Engineer: The target is a DUF4286 family protein from Lactococcus: MKKYLVSFEHSNETNNQLHVQLRSKLENLSHNSWIQLFPNSVVIKTDVKSIDDLYSELLPEAEQLRLFIAEFVDIKTNEPRANLMLDKYDY

The starting design is a 90-residue minibinder: SEEERRKRRRERWSQKFQEVTQSFDGLSEFVEELEKEAEEIKDDPEDVAAMKHLIEQLLVYIEEAEKDAPPDLAARLAEARRALKALLAQ

Folding the sequences together gives this model.
């Protein structure tokens, strides 16, 4: 599986439903590996083979919301809660 | 349809998780929803696994917050923690 970080613009009244739909798609692709690192940042492990394929899986929501996707091998944070979850799910 | 109902359920869970992990407002209501929905989904292994994963992460947020919570919040967090752990044990 590949590991991806997806970060997206802050939720507001206008984009709230897009936020929910995007997050739910990421969670469903994750095989129960998703972790919320911060309110607008999620990591997943998934069988999706490339960043381009992941972006396609997140359409149509992804073209209506500012976001970025990064594939990563290793990740570092100073947030103790996030470190607990990263360790628990073998990131 | 069943697929549409599953989609709406997953979206509600995602929305509520994001909301309660920011402020814990509505935490007890969300726990009650999960208790009710656990009975509804008990025969669907994918939904059960998704709920347990969400609960495991919610517990990390709760247990970290309990360390420094004022007494009133700590009591609410502890009550939620006990209920969520009971759900995991099912």
């Amino acid at each position: 599986m590949k590991k991806y970080l997806v970060s997206f613009e802050h939720s507001n009244e206008t984009n709230n439903q897009l936020h929910v739909q995007l997050r739910s798609k990421l969670e469903n692709l994750s095989h129960n590996s998703w972790i919320q690192l911060f309110p607008n940042s999620v990591v997943i492990k998934t069988d999706v083979k490339s960043i381009d394929d992941l972006y396609s899986e997140l359409l149509p929501e992804a073209e209506q919301l500012r976001l970025f996707i990064a594939e990563f091998v290793d990740i570092k944070t100073n947030e103790p809660r996030a470190n607990l979850m990263l360790d628990k799910y073998d990131y | 349809s069943e697929e549409e109902r599953r989609k709406r359920r997953r979206e509600r869970w995602s929305q509520k998780f994001q909301e309660v992990t920011q402020s814990f407002d509505g935490l007890s209501e969300f726990v009650e929803e999960l208790e009710k929905e656990a009975e509804e989904i008990k025969d669907d292994p994918e939904d059960v696994a998704a709920m347990k994963h969400l609960i495991e992460q919610l517990l990390v947020y709760i247990e970290e917050a309990e360390k420094d919570a004022p007494p009133d919040l700590a009591a609410r967090l502890a009550e939620a923690r006990r209920a969520l752990k009971a759900l995991l044990a099912q």

Where do they meet?

Analyst: Binder helix 1 lies against target Val20, Arg23, Gln36 and Pro39, while helix 3 runs from the loop carrying target Trp34 to the helix bearing target Arg81, Met85 and Tyr89. These structures and all binding effects are predictions, not measurements, and may be mistaken.

Engineer: What does A50L do in the first round?

Analyst: It is predicted to impair binding greatly. In helix 3, alanine only grazes target Asn32, and leucine merely brushes Asn28 as well. Binder Ser14 loses its hydrogen bond to target Arg23, so the extra bulk may disturb how the binder sits. Alanine stays.

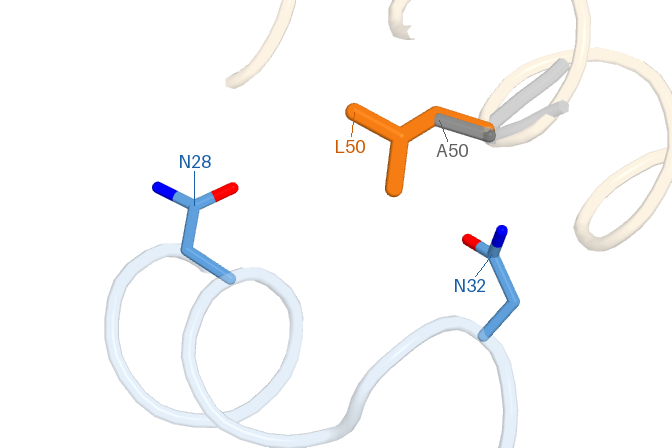
A50L beside target Asn28 and Asn32, with the old side chain gray, the new one orange and target residues blue. In every panel, a dashed line is a polar contact in that particular model; only those that persist from model to model count as bonds in the text.

Engineer: And Q15E, in helix 1?

Analyst: Predicted affinity is essentially unchanged. Both side chains rest against target Val20. Glutamate adds a hydrogen bond to target Asn16 without evident benefit, so the starting design remains the running best.

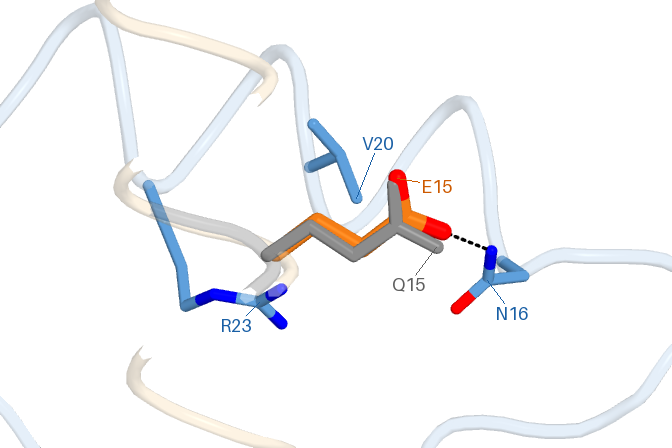
Q15E with target Asn16, Val20 and Arg23.

Engineer: What about A50K+Y61A, both in helix 3?

Analyst: The pair ranks lower and is dropped. Lysine gains a hydrogen bond to target Asn28, while binder Arg10 loses its own. Alanine still touches target Arg81 but forfeits tyrosine's hydrogen bonds to that residue and target Gln36. That loss is a plausible cause, though neither mutation is tested alone.

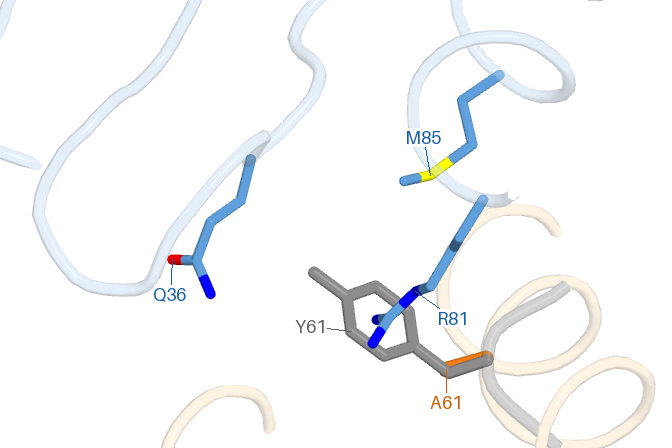
Y61A with target Gln36, Arg81 and Met85.

Engineer: How does E37D+L54M fare?

Analyst: It is predicted to improve binding and becomes the running best. Binder position 37, in helix 2, makes no lasting target contact either way. In helix 3, leucine hardly reaches target Trp34, whereas the longer, flexible methionine packs against it. Binder His53 also gains a hydrogen bond to target Tyr89. Methionine seems the likelier contributor, but the pairing leaves that open.

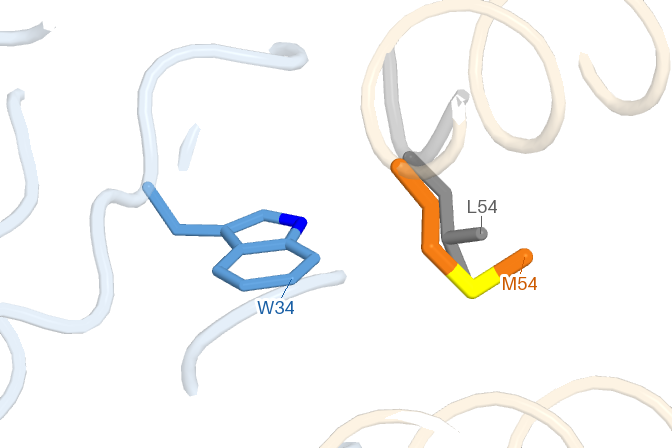
L54M with target Trp34.

Engineer: What follows from F17L, in helix 1?

Analyst: Predicted affinity is much lower. Phenylalanine lies against target Trp34 and Gln36, while leucine keeps only the tryptophan. Hydrogen bonds disappear elsewhere, including one from binder Tyr61 to target Gln36. The broad ring probably supports the surrounding polar contacts, and it stays.

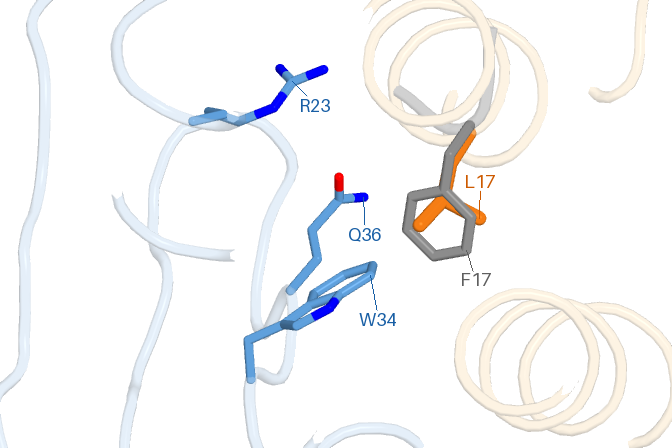
F17L with target Arg23, Trp34 and Gln36.

Engineer: And Q18Y, next door?

Analyst: It outperforms the running best in silico and is carried forward. Glutamine contacts target Arg23 and hydrogen-bonds to the backbone of target Pro39. Tyrosine gives up that bond but packs against both residues, suggesting that this patch suits a flat ring. Binder Ser14 also gains contact with target Ser24.

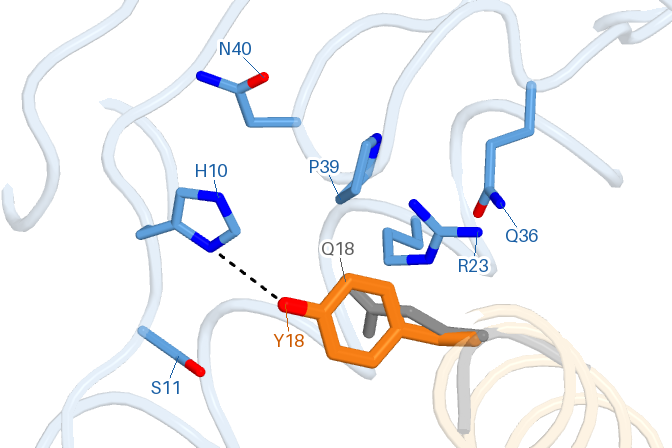
Q18Y with target residues including Arg23, Gln36 and Pro39.

Engineer: What does F17Y do?

Analyst: It is computed to be unfavorable, so phenylalanine remains. The ring still meets target Trp34 and Gln36, but binder Thr21 loses its hydrogen bond to that glutamine, and binder Tyr61 loses its bond to the glutamine's backbone. The added hydroxyl may crowd this network.

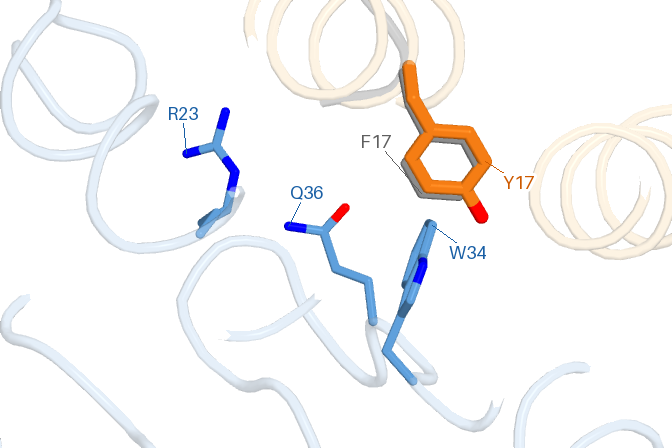
F17Y with target Arg23, Trp34 and Gln36.

Engineer: How about F17L+E46S?

Analyst: It ranks far lower and is discarded. Binder position 46, in helix 3, has no stable target contact with either side chain. Leucine again loses phenylalanine's contact with target Gln36. Since F17L alone fares similarly, it probably explains the drop.

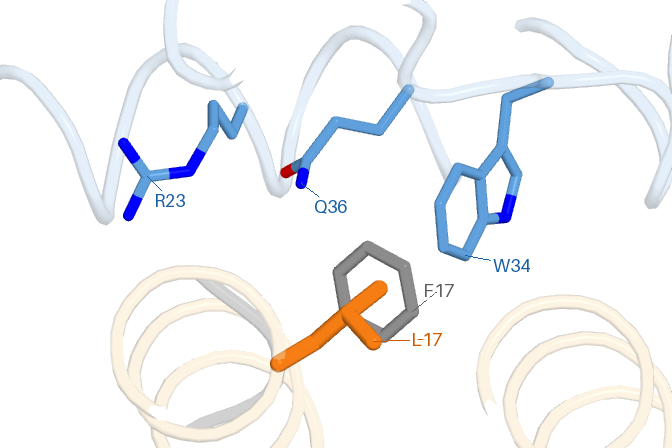
F17L beside target Arg23, Trp34 and Gln36.

Engineer: And Q57N, in helix 3?

Analyst: This mutation is predicted to impair binding. Glutamine hydrogen-bonds to the target backbone at both Trp34 and Gln36. Asparagine, one carbon shorter, keeps only the first bond and loses contact with target Ile35. The amide apparently needs the longer reach, so glutamine is kept.

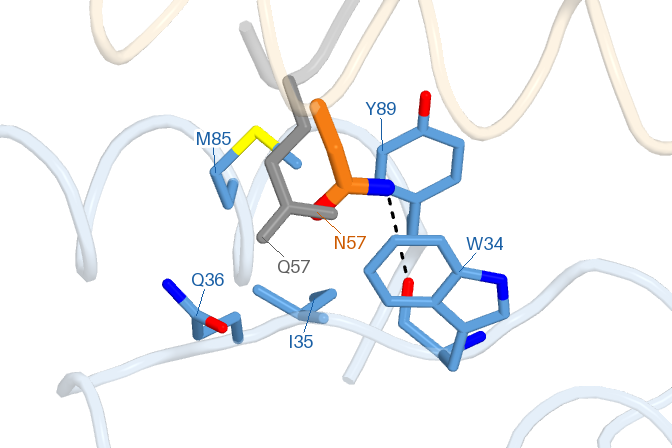
Q57N with target Trp34, Ile35, Gln36, Met85 and Tyr89.

Engineer: What happens with E56W, on the same helix?

Analyst: It underperforms in silico and is set aside. Glutamate lies against target Lys88 and hydrogen-bonds to target Tyr89. Tryptophan touches both, plus target Met85, but loses the bond, and binder Gln57 comes away from target Ile35. The large ring may unsettle its neighbor.

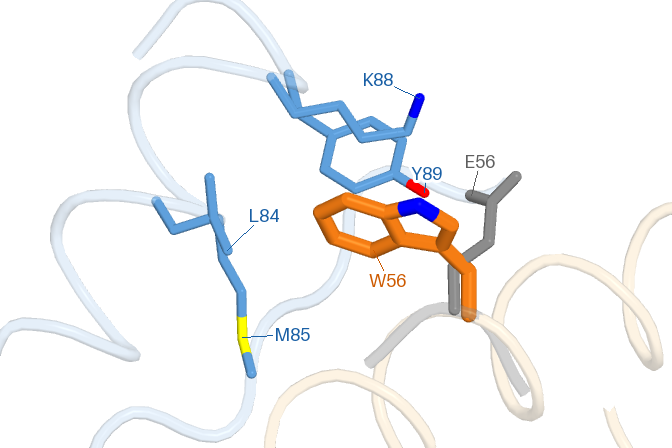
E56W with target Leu84, Met85, Lys88 and Tyr89.

Engineer: And E56L?

Analyst: It ranks about level, and glutamate stays. Leucine keeps the contact with target Lys88 without the hydrogen bond to target Tyr89. The bond and charge therefore look dispensable, which points to bulk as tryptophan's problem.

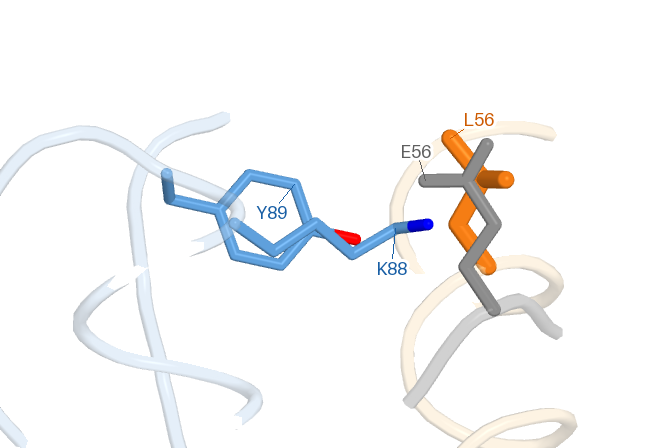
E56L with target Lys88 and Tyr89.

Engineer: What does Q15E do on the current running best?

Analyst: Predicted affinity is higher, and the mutation is adopted. Still against target Val20, the residue now makes a backbone hydrogen bond with target Asn15. Binder Tyr18 gains packing and a hydrogen bond with target Thr14, and binder Ser14 regains its bond to target Arg23. The earlier neutral result suggests that the benefit depends on the intervening mutations, perhaps Q18Y.

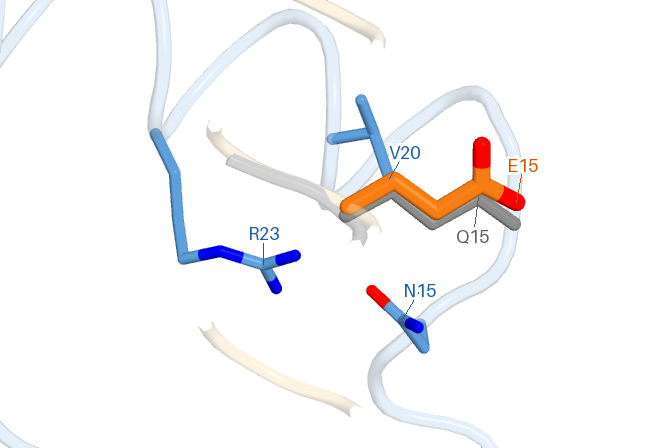
Q15E with target Asn15, Val20 and Arg23.

Engineer: How does M54Y compare?

Analyst: It ranks lower, so methionine remains. Tyrosine also packs against target Trp34 and adds a hydrogen bond to target Glu27, but binder Gln57 loses contact with target Ile35. A rigid ring may fit here less easily than a flexible chain.

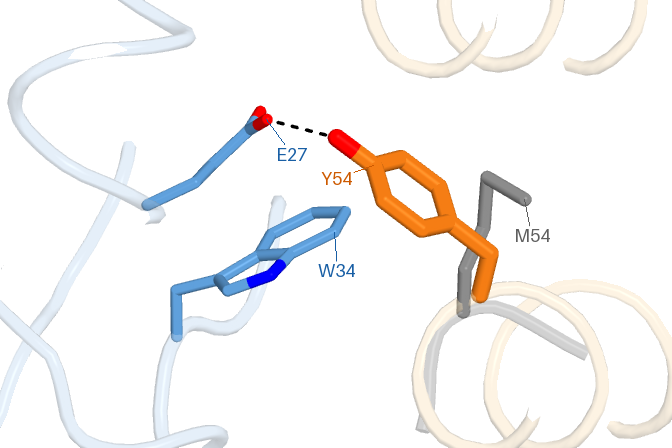
M54Y with target Glu27 and Trp34.

Engineer: What about the reversion Y18Q?

Analyst: It is computed to be unfavorable. Glutamine hydrogen-bonds to target Arg23 and the Pro39 backbone, but gives up tyrosine's contacts with target Thr14 and Asn15. Binder Glu15 also trades its bond with target Asn15 for one with Asn16. This supports cooperation between the two binder positions, and tyrosine stays.

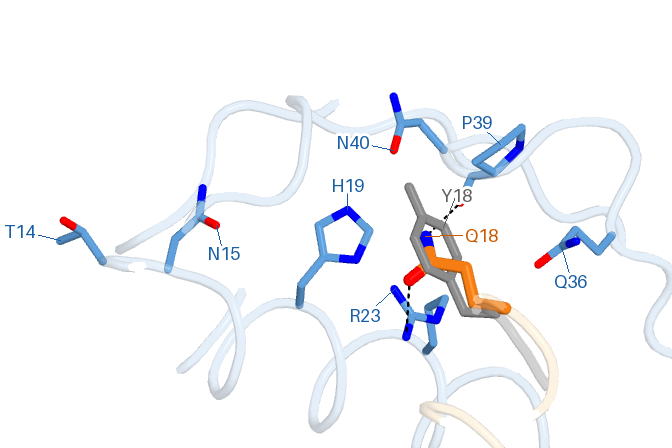
Y18Q with target residues including Thr14, Asn15, Arg23 and Pro39.

Engineer: And E19A+Y61L?

Analyst: Predicted affinity is lower, and neither is kept. Binder position 19, in helix 1, only skims target Asn15 either way. Leucine at 61 retains contact with target Arg81 but cannot make tyrosine's hydrogen bonds to it or to target Gln36. This echoes the round with Y61A, although again a second mutation clouds the cause.

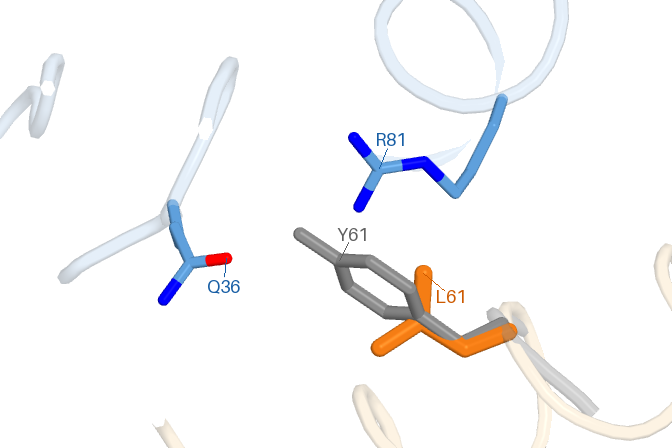
Y61L with target Gln36 and Arg81.

Engineer: What comes of E15Q+Y18A?

Analyst: The pair underperforms in silico and is dropped. Glutamine stays against target Val20, but the backbone bond with target Asn15 goes. Alanine only grazes target Arg23 and Gln36, where tyrosine spans target Thr14, Asn15, Arg23 and Pro39. Both losses may contribute.

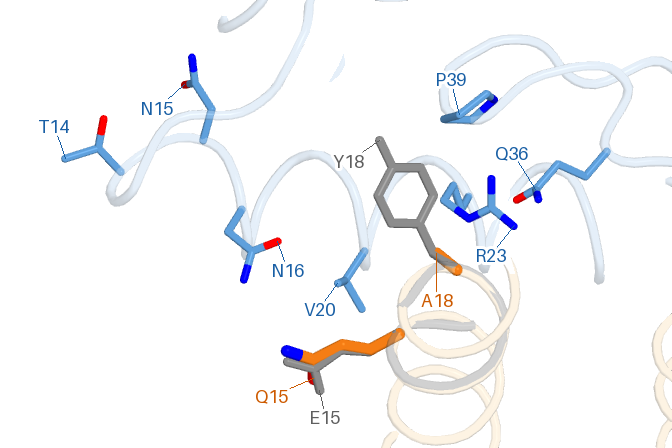
E15Q+Y18A with target residues including Thr14, Asn15, Val20, Arg23 and Pro39.

Engineer: And E11Y+Q57M?

Analyst: It is computed to be strongly unfavorable, so the running best stands. In helix 1, tyrosine extends glutamate's contact with target Val20 to His19 and Arg23. Methinine still meets target Trp34 and Met85 but lacks glutamine's hydrogen bonds to the target backbone. The binder shifts, and its Arg10 and Ser14 lose their bonds to target Asn28 and Glu27, respectively. Either mutation could drive the movement.

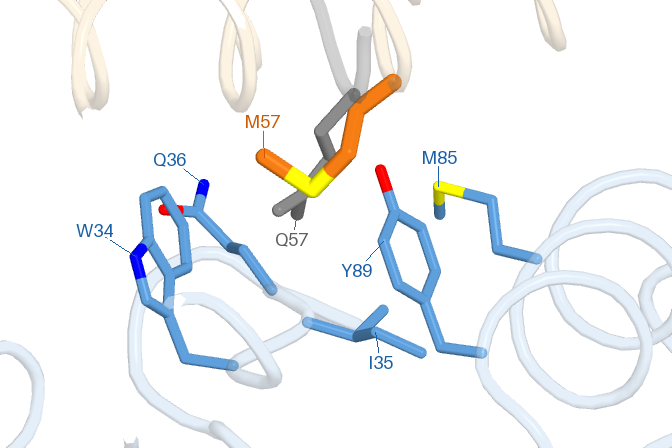
Q57M with target Trp34, Ile35, Gln36, Met85 and Tyr89.

Engineer: Which design is best overall?

Analyst: The one carrying Q15E+Q18Y+E37D+L54M, which ranks far higher than the start and has a confidently predicted interface: SEEERRKRRRERWSEKFYEVTQSFDGLSEFVEELEKDAEEIKDDPEDVAAMKHMIEQLLVYIEEAEKDAPPDLAARLAEARRALKALLAQ

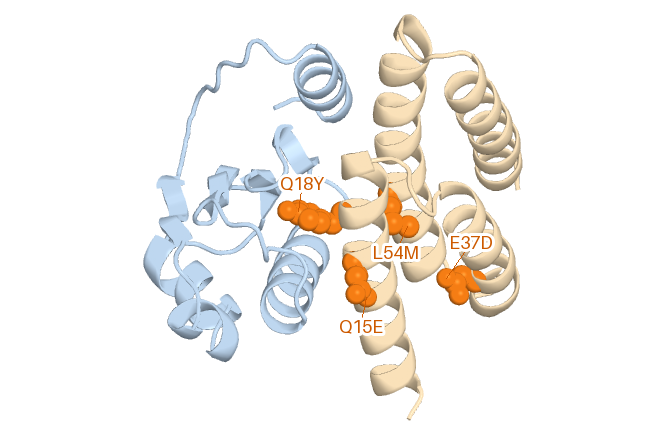
The final complex, with the target pale blue, the binder pale orange and the side chains changed from the start as orange spheres.

Engineer: So what does this target want from a binder?

Analyst: The predictions favor close packing and hydrogen bonds around target Trp34 and Gln36. On the binder, that means phenylalanine at 17, glutamine at 57 to reach the target backbone and, judging from paired mutations, flexible methionine at 54 and hydrogen-bonding tyrosine at 61. They also favor binder Tyr18 between target Thr14, Arg23 and Pro39, accompanied by binder Glu15. Binder position 56 accepts glutamate or leucine.

They disfavor leucine at binder position 50, leucine or tyrosine at 17, a shorter amide at 57, and the large rings tried at 54 and 56. Added contacts seem to help little when they disturb the binder's fit along target Trp34, Ile35 and Gln36.